Scientist: The target is the major membrane immunogen, a membrane-anchored lipoprotein from Polynucleobacter: MNKYTILIMLFSTCLIAACSKSDNTKLSAEKSLELSKKCSDQSIIAFKQLGFKVGTTDFYENHYNNKLNKCFILIQSPIATASANKQLIDAFELKSYAYWEVRFDNKKLENAFQVCEITIPNEPKKLCKSADDFDKFVSAYMNE

The starting binder is a nanobody, numbered sequentially along its chain: EVQLVESGGGLVQAGGSLRLSCVASGITISNNFLAWYRQPPGNERDWVATIFKKSTLYADSVKGRFTVSRDNAKNTLYLQMNSLEPEDTATYYCWDYRNMIWGQGTLVTVSS

Colleague: All structures and binding outcomes here are computed predictions, not assay measurements.

Scientist: Do S55Y and T56H together weaken or strengthen predicted binding?

Colleague: They weaken it. In the binder's CDR2, Ser55 rests against target Thr57 and Phe59, while tyrosine keeps only Phe59, perhaps being too bulky to settle there. The binder's new His56 finds no lasting partner. Neither mutation can be blamed separately.

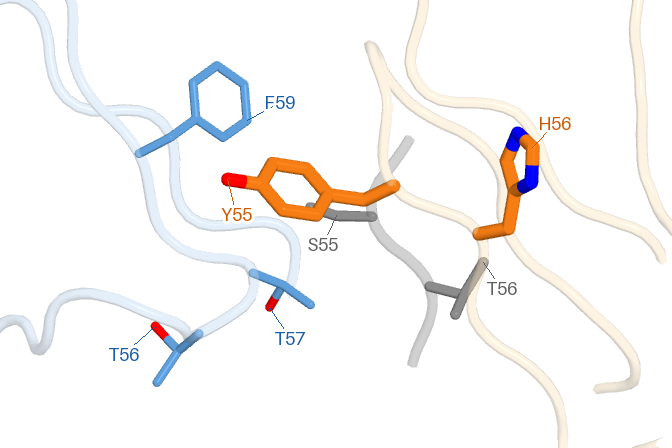
S55Y and T56H near target Thr56, Thr57 and Phe59, with old side chains gray, new ones orange and target residues blue. Each close-up shows one of several predicted models, with close polar atoms joined by dashes; only those that persist from model to model count as bonds in the text.

Scientist: If we swap in L57F and Y97F, does the binder hold on any differently?

Colleague: Yes, it is predicted to lose hold, and its pose shifts. Binder residue 57 trades target Ile79 for Thr56 and Phe59. In CDR3, residue 97 loses its hydroxyl and leaves target Ser83 and Val102 for Pro78. The starting design remains the baseline.

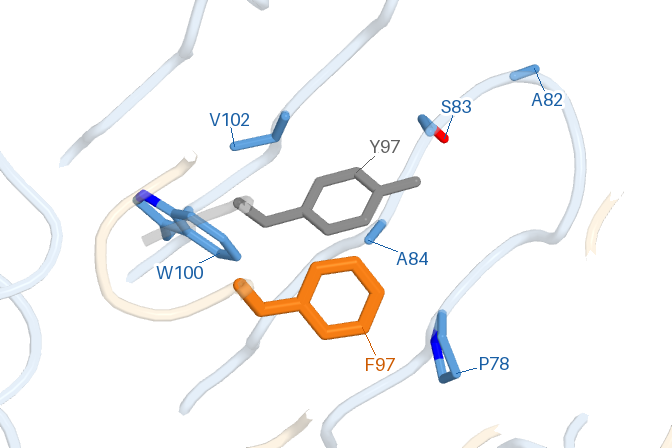
Y97F among target Pro78, Ser83, Ala84 and Val102.

Scientist: How would you categorise K54S: affinity-enhancing, reducing or neutral?

Colleague: Affinity-enhancing, as modelled, so it becomes the baseline. Lys54 in CDR2 has no stable contact, whereas serine grazes target Phe59, and binder Trp47 gains target Thr81. Shedding a long, charged side chain may help the loop settle, though these small changes explain little.

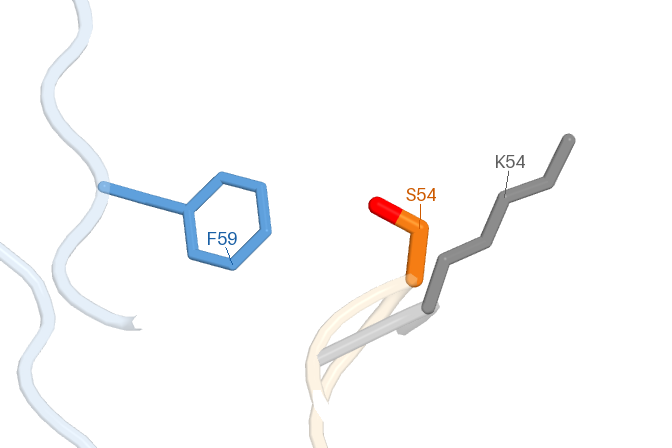
K54S beside target Phe59.

Scientist: What is your best estimate for F33Y with Y97R?

Colleague: Much weaker binding, by this estimate, with no reliable pose. Phe33 in CDR1 normally nestles among target Gln76, Ser77, Pro78, Ala84, Lys86 and Trp100, while binder Tyr97 covers target Ser83, Ala84, Val102 and Phe104. Burying an extra hydroxyl or a charge could be costly.

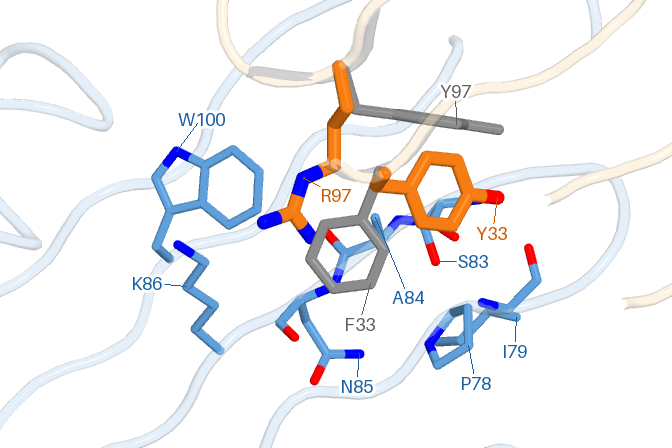
F33Y and Y97R laid onto the earlier pose, near target Pro78, Ala84 and Trp100.

Scientist: Do T56D and M100L weaken or strengthen binding?

Colleague: They greatly weaken predicted binding. Binder residue 56 still only brushes target Thr57, and Leu100 in CDR3 keeps methionine's partners, target Val102, Phe113 and Gln114. Binder Tyr37 and Tyr97 lose target Phe104 and Ser83, respectively, but that hardly explains so large a drop.

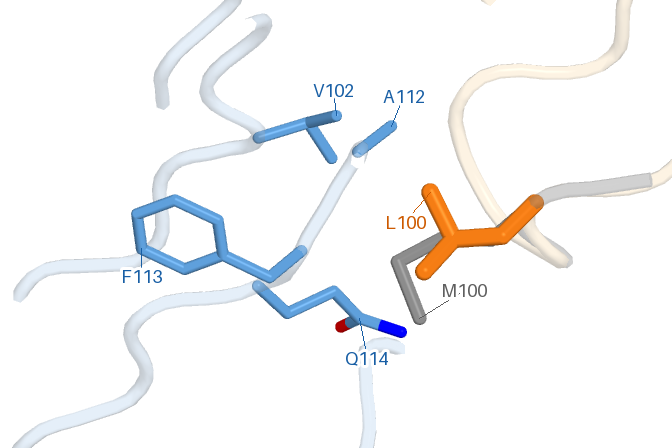
M100L beside target Val102, Phe113 and Gln114.

Scientist: With F33M alone, does the binder hold on differently?

Colleague: Yes, its predicted hold is far poorer, and it cannot be placed with confidence. Methionine is hydrophobic too, but its flexible chain probably cannot replace the ring's broad packing between target Pro78 and Trp100.

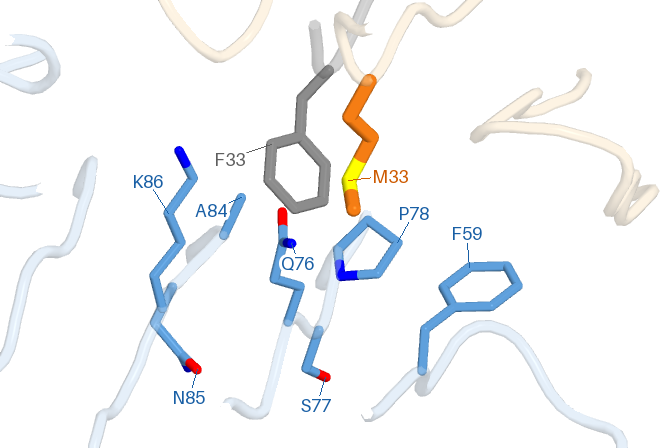
F33M near target Gln76, Pro78, Ala84 and Lys86.

Scientist: How would you categorise Y97K?

Colleague: Strongly affinity-reducing in the prediction, again without a dependable pose. Lysine puts a charge where the binder's aromatic ring meets target Ala84, Val102 and Phe104. That nonpolar patch presumably offers little compensation for stripping water from it.

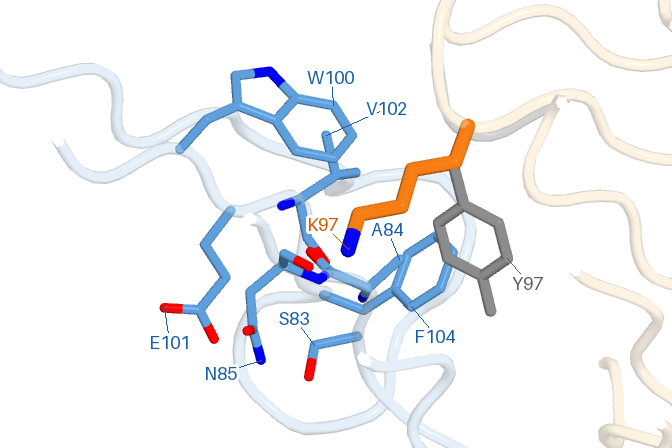
Y97K laid onto the earlier pose, near target Ala84, Val102 and Phe104.

Scientist: Would you estimate that S55Y with M100A strengthens, weakens or preserves binding?

Colleague: It weakens it sharply, by this estimate, and no convincing pose emerges. Alanine probably cannot span target Val102, Phe113 and Gln114 as methionine does, while tyrosine adds bulk beside target Phe59. Either could contribute.

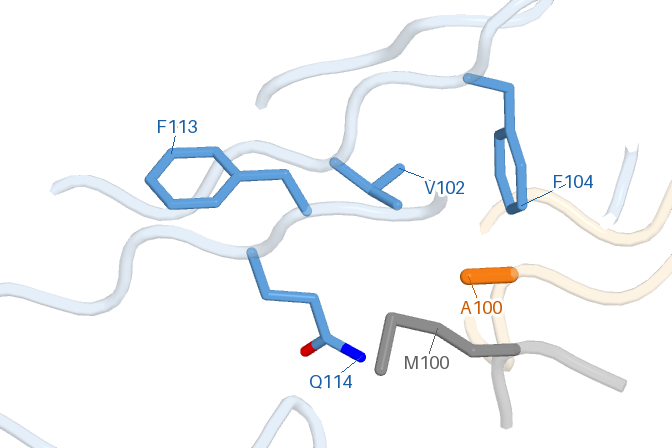
M100A near target Val102, Phe113 and Gln114.

Scientist: Do S54N and R98V weaken or strengthen binding?

Colleague: Neither; predicted binding is about steady, and the baseline stays. Binder Asn54 skims target Phe59 just as serine does. In CDR3, valine gives up Arg98's salt bridges to target Asp132 and Asp135, but also removes a positive charge near target Lys86. Those effects may roughly cancel.

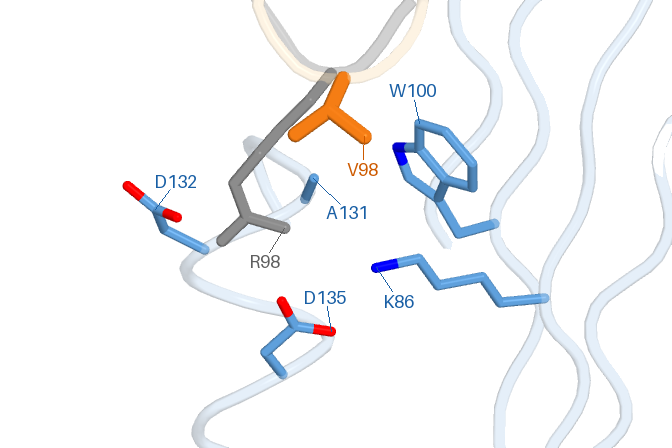
R98V near target Lys86, Asp132 and Asp135.

Scientist: If we swap in S55A and L57V, does the hold change?

Colleague: Yes, the modelled binder holds on better, and both join K54S in the baseline. Binder Ala55 keeps target Thr57 and Phe59, while Val57 keeps target Thr57 and exchanges Pro78 and Ile79 for Ala80. Binder Met100 also gains target Ala112. Compact nonpolar side chains seem to suit this stretch of CDR2, though neither mutation is tested alone.

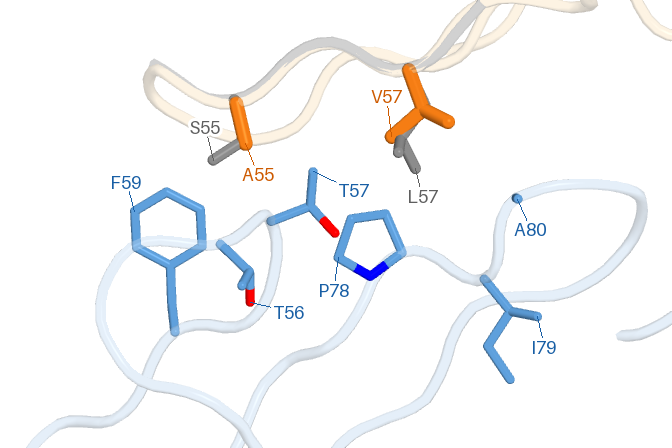
L57V and S55A near target Thr57, Phe59, Ile79 and Ala80.

Scientist: Which category fits F33P with M100L?

Colleague: Affinity-reducing, by a large predicted margin. Binder Pro33 retains only target Pro78 from the ring's many partners, and Leu100 only target Val102. Binder Tyr97 also loses target Ala82 and Val102. The space phenylalanine vacates appears to go largely unfilled.

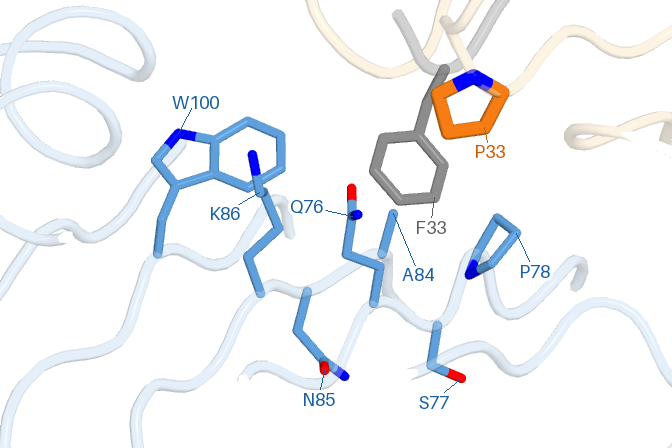
F33P among target Gln76, Pro78, Lys86 and Trp100.

Scientist: And your best estimate for F52Y with M100L?

Colleague: Binding is expected to weaken greatly. Tyr52 in CDR2 gains a hydrogen bond to target Gln76 but leaves Pro78. Binder Leu100 keeps methionine's partners, while framework Trp102 loses target Phe104. A new hydrogen bond may not repay disturbed packing, although the two mutations' shares are unclear.

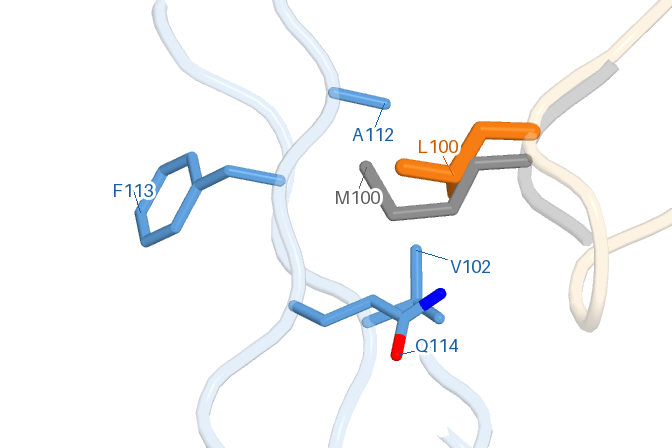
M100L against target Val102, Ala112, Phe113 and Gln114.

Scientist: Do F33V and S54I weaken or strengthen binding?

Colleague: They weaken computed binding severely, leaving the pose uncertain. Valine probably falls short of the ring's reach toward target Lys86 and Trp100. Isoleucine also adds a branched side chain at the interface's edge, so the cause is not isolated.

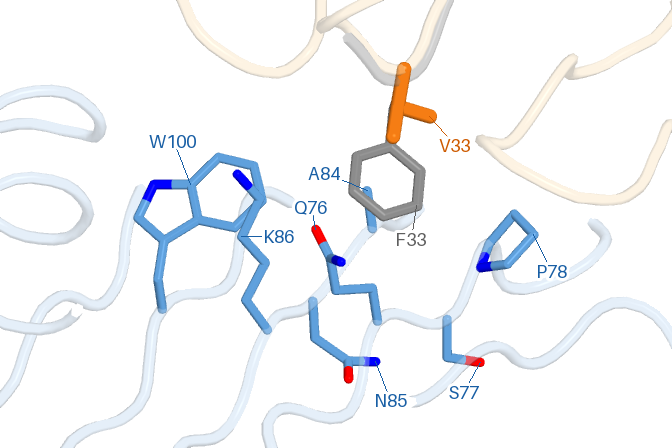
F33V laid onto the earlier pose, near target Pro78, Lys86 and Trp100.

Scientist: Does the binder hold on differently with F33W and A55R?

Colleague: Yes, it loses much of its predicted hold. Binder Trp33 keeps all of phenylalanine's partners and adds target Asn85, but Arg55 loses target Thr57. Binder Lys53, Val57 and Trp95 shed contacts too, suggesting that the added bulk pushes other parts of the interface apart.

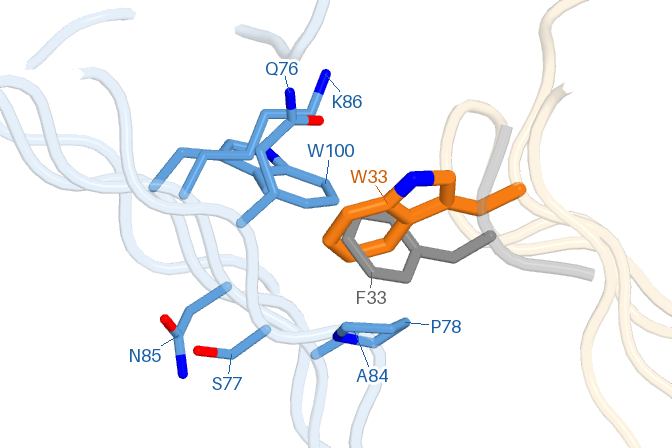
F33W among target Pro78, Asn85, Lys86 and Trp100.

Scientist: How would you categorise M100L by itself?

Colleague: Affinity-reducing, as predicted. Leucine exchanges target Ala112 for Gln114, while binder Tyr97 and Trp102 lose target Ser83 and Phe104, respectively. Unbranched methionine may fit this target strand with less disturbance to its neighbours. Leucine thus probably contributes to the losses in the earlier pairs containing it.

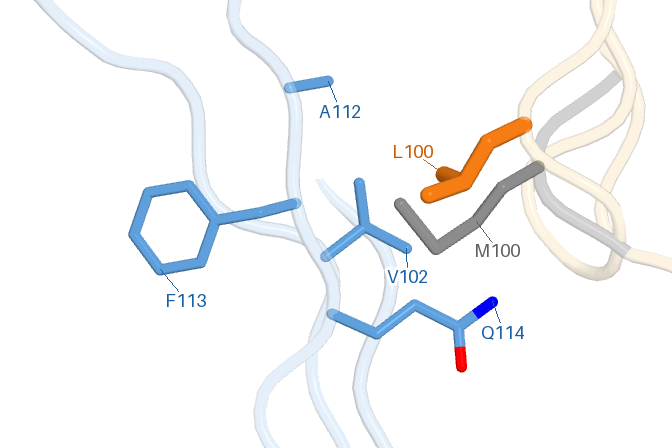
M100L near target Val102, Ala112 and Gln114.

Scientist: Would you estimate that R98Y strengthens, weakens or preserves binding?

Colleague: It weakens it, by this estimate. Tyrosine replaces the salt bridges with hydrogen bonds to target Lys86 and Asp135 and leans on target Trp100, while binder Phe52 trades target Pro78 for Lys86. Since the valine variant tolerates losing those bridges, they alone don't explain the decline.

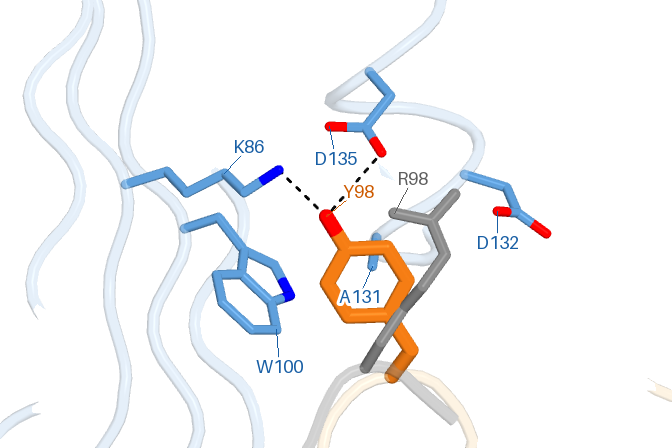
R98Y near target Lys86, Trp100, Ala131 and Asp135.

Scientist: Do F33P and R98Y together weaken or strengthen binding?

Colleague: They strengthen predicted binding, and both enter the baseline. Binder Pro33 touches only target Pro78, but Tyr98 now lies against target Gln76, Lys86 and Trp100, all former partners of Phe33, and hydrogen-bonds to Gln76. Binder Tyr37 gains hydrogen bonds to the target backbone at Ala80 and Ala82, as does binder Trp95 at Ala82. Proline apparently makes room for a ring arriving from another loop, which would explain why R98Y fares differently with Phe33 present.

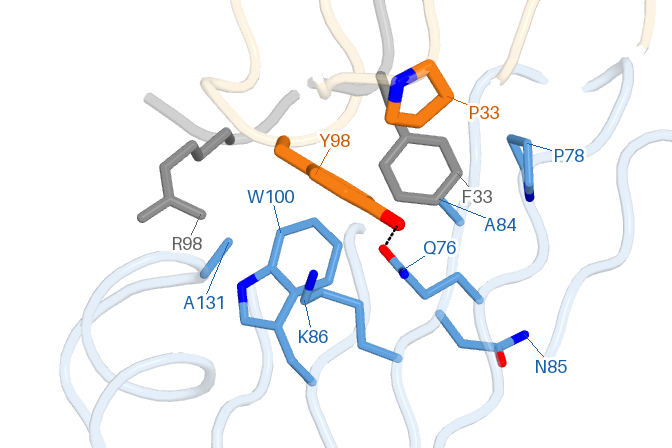
R98Y and F33P among target Gln76, Pro78, Lys86 and Trp100.

Scientist: If we swap in N32H and T56S, does the hold change?

Colleague: Yes, it loosens in the prediction. Neither binder position, in CDR1 or CDR2, has a consistent target contact before or after, and binder Met100 even gains target Ala112. The contacts don't account for this result.

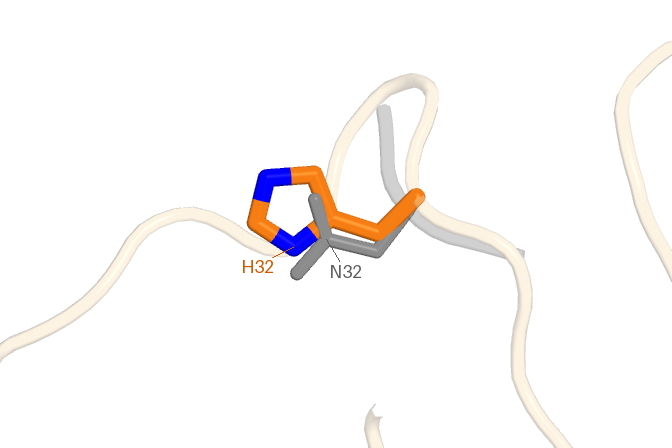
N32H, with no target residue close enough to be drawn.

Scientist: Which design is best overall?

Colleague: The one carrying F33P, K54S, S55A, L57V and R98Y, predicted to bind far better than the start: EVQLVESGGGLVQAGGSLRLSCVASGITISNNPLAWYRQPPGNERDWVATIFKSATVYADSVKGRFTVSRDNAKNTLYLQMNSLEPEDTATYYCWDYYNMIWGQGTLVTVSS

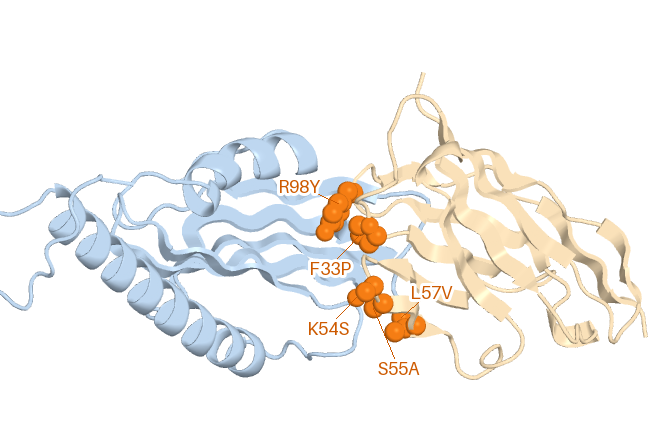
The final complex, with the target pale blue, the binder pale orange and side chains that differ from the start as orange spheres.

Scientist: So what does this target want from a binder?

Colleague: The predictions favor an aromatic ring against target Gln76, Lys86 and Trp100, supplied by binder Phe33 or, better, by Tyr98 paired with Pro33. They favor binder Tyr97 over target Ser83 and Ala84, and flexible Met100 against target Val102 and Phe113. In CDR2, they favor Phe52 with compact Ser54, Ala55 and Val57 around target Thr57 and Phe59. Binder Tyr37, Trp95 and Trp102 complete the modelled interface with packing and hydrogen bonds to the target backbone, though no variant changes them.

They disfavor a positive charge at binder position 97, leucine at 100, and removing Phe33 without another ring to take its place. Bulky residues at 55, tyrosine at 52 and alanine at 100 also look unfavorable, though that evidence comes only from paired mutations.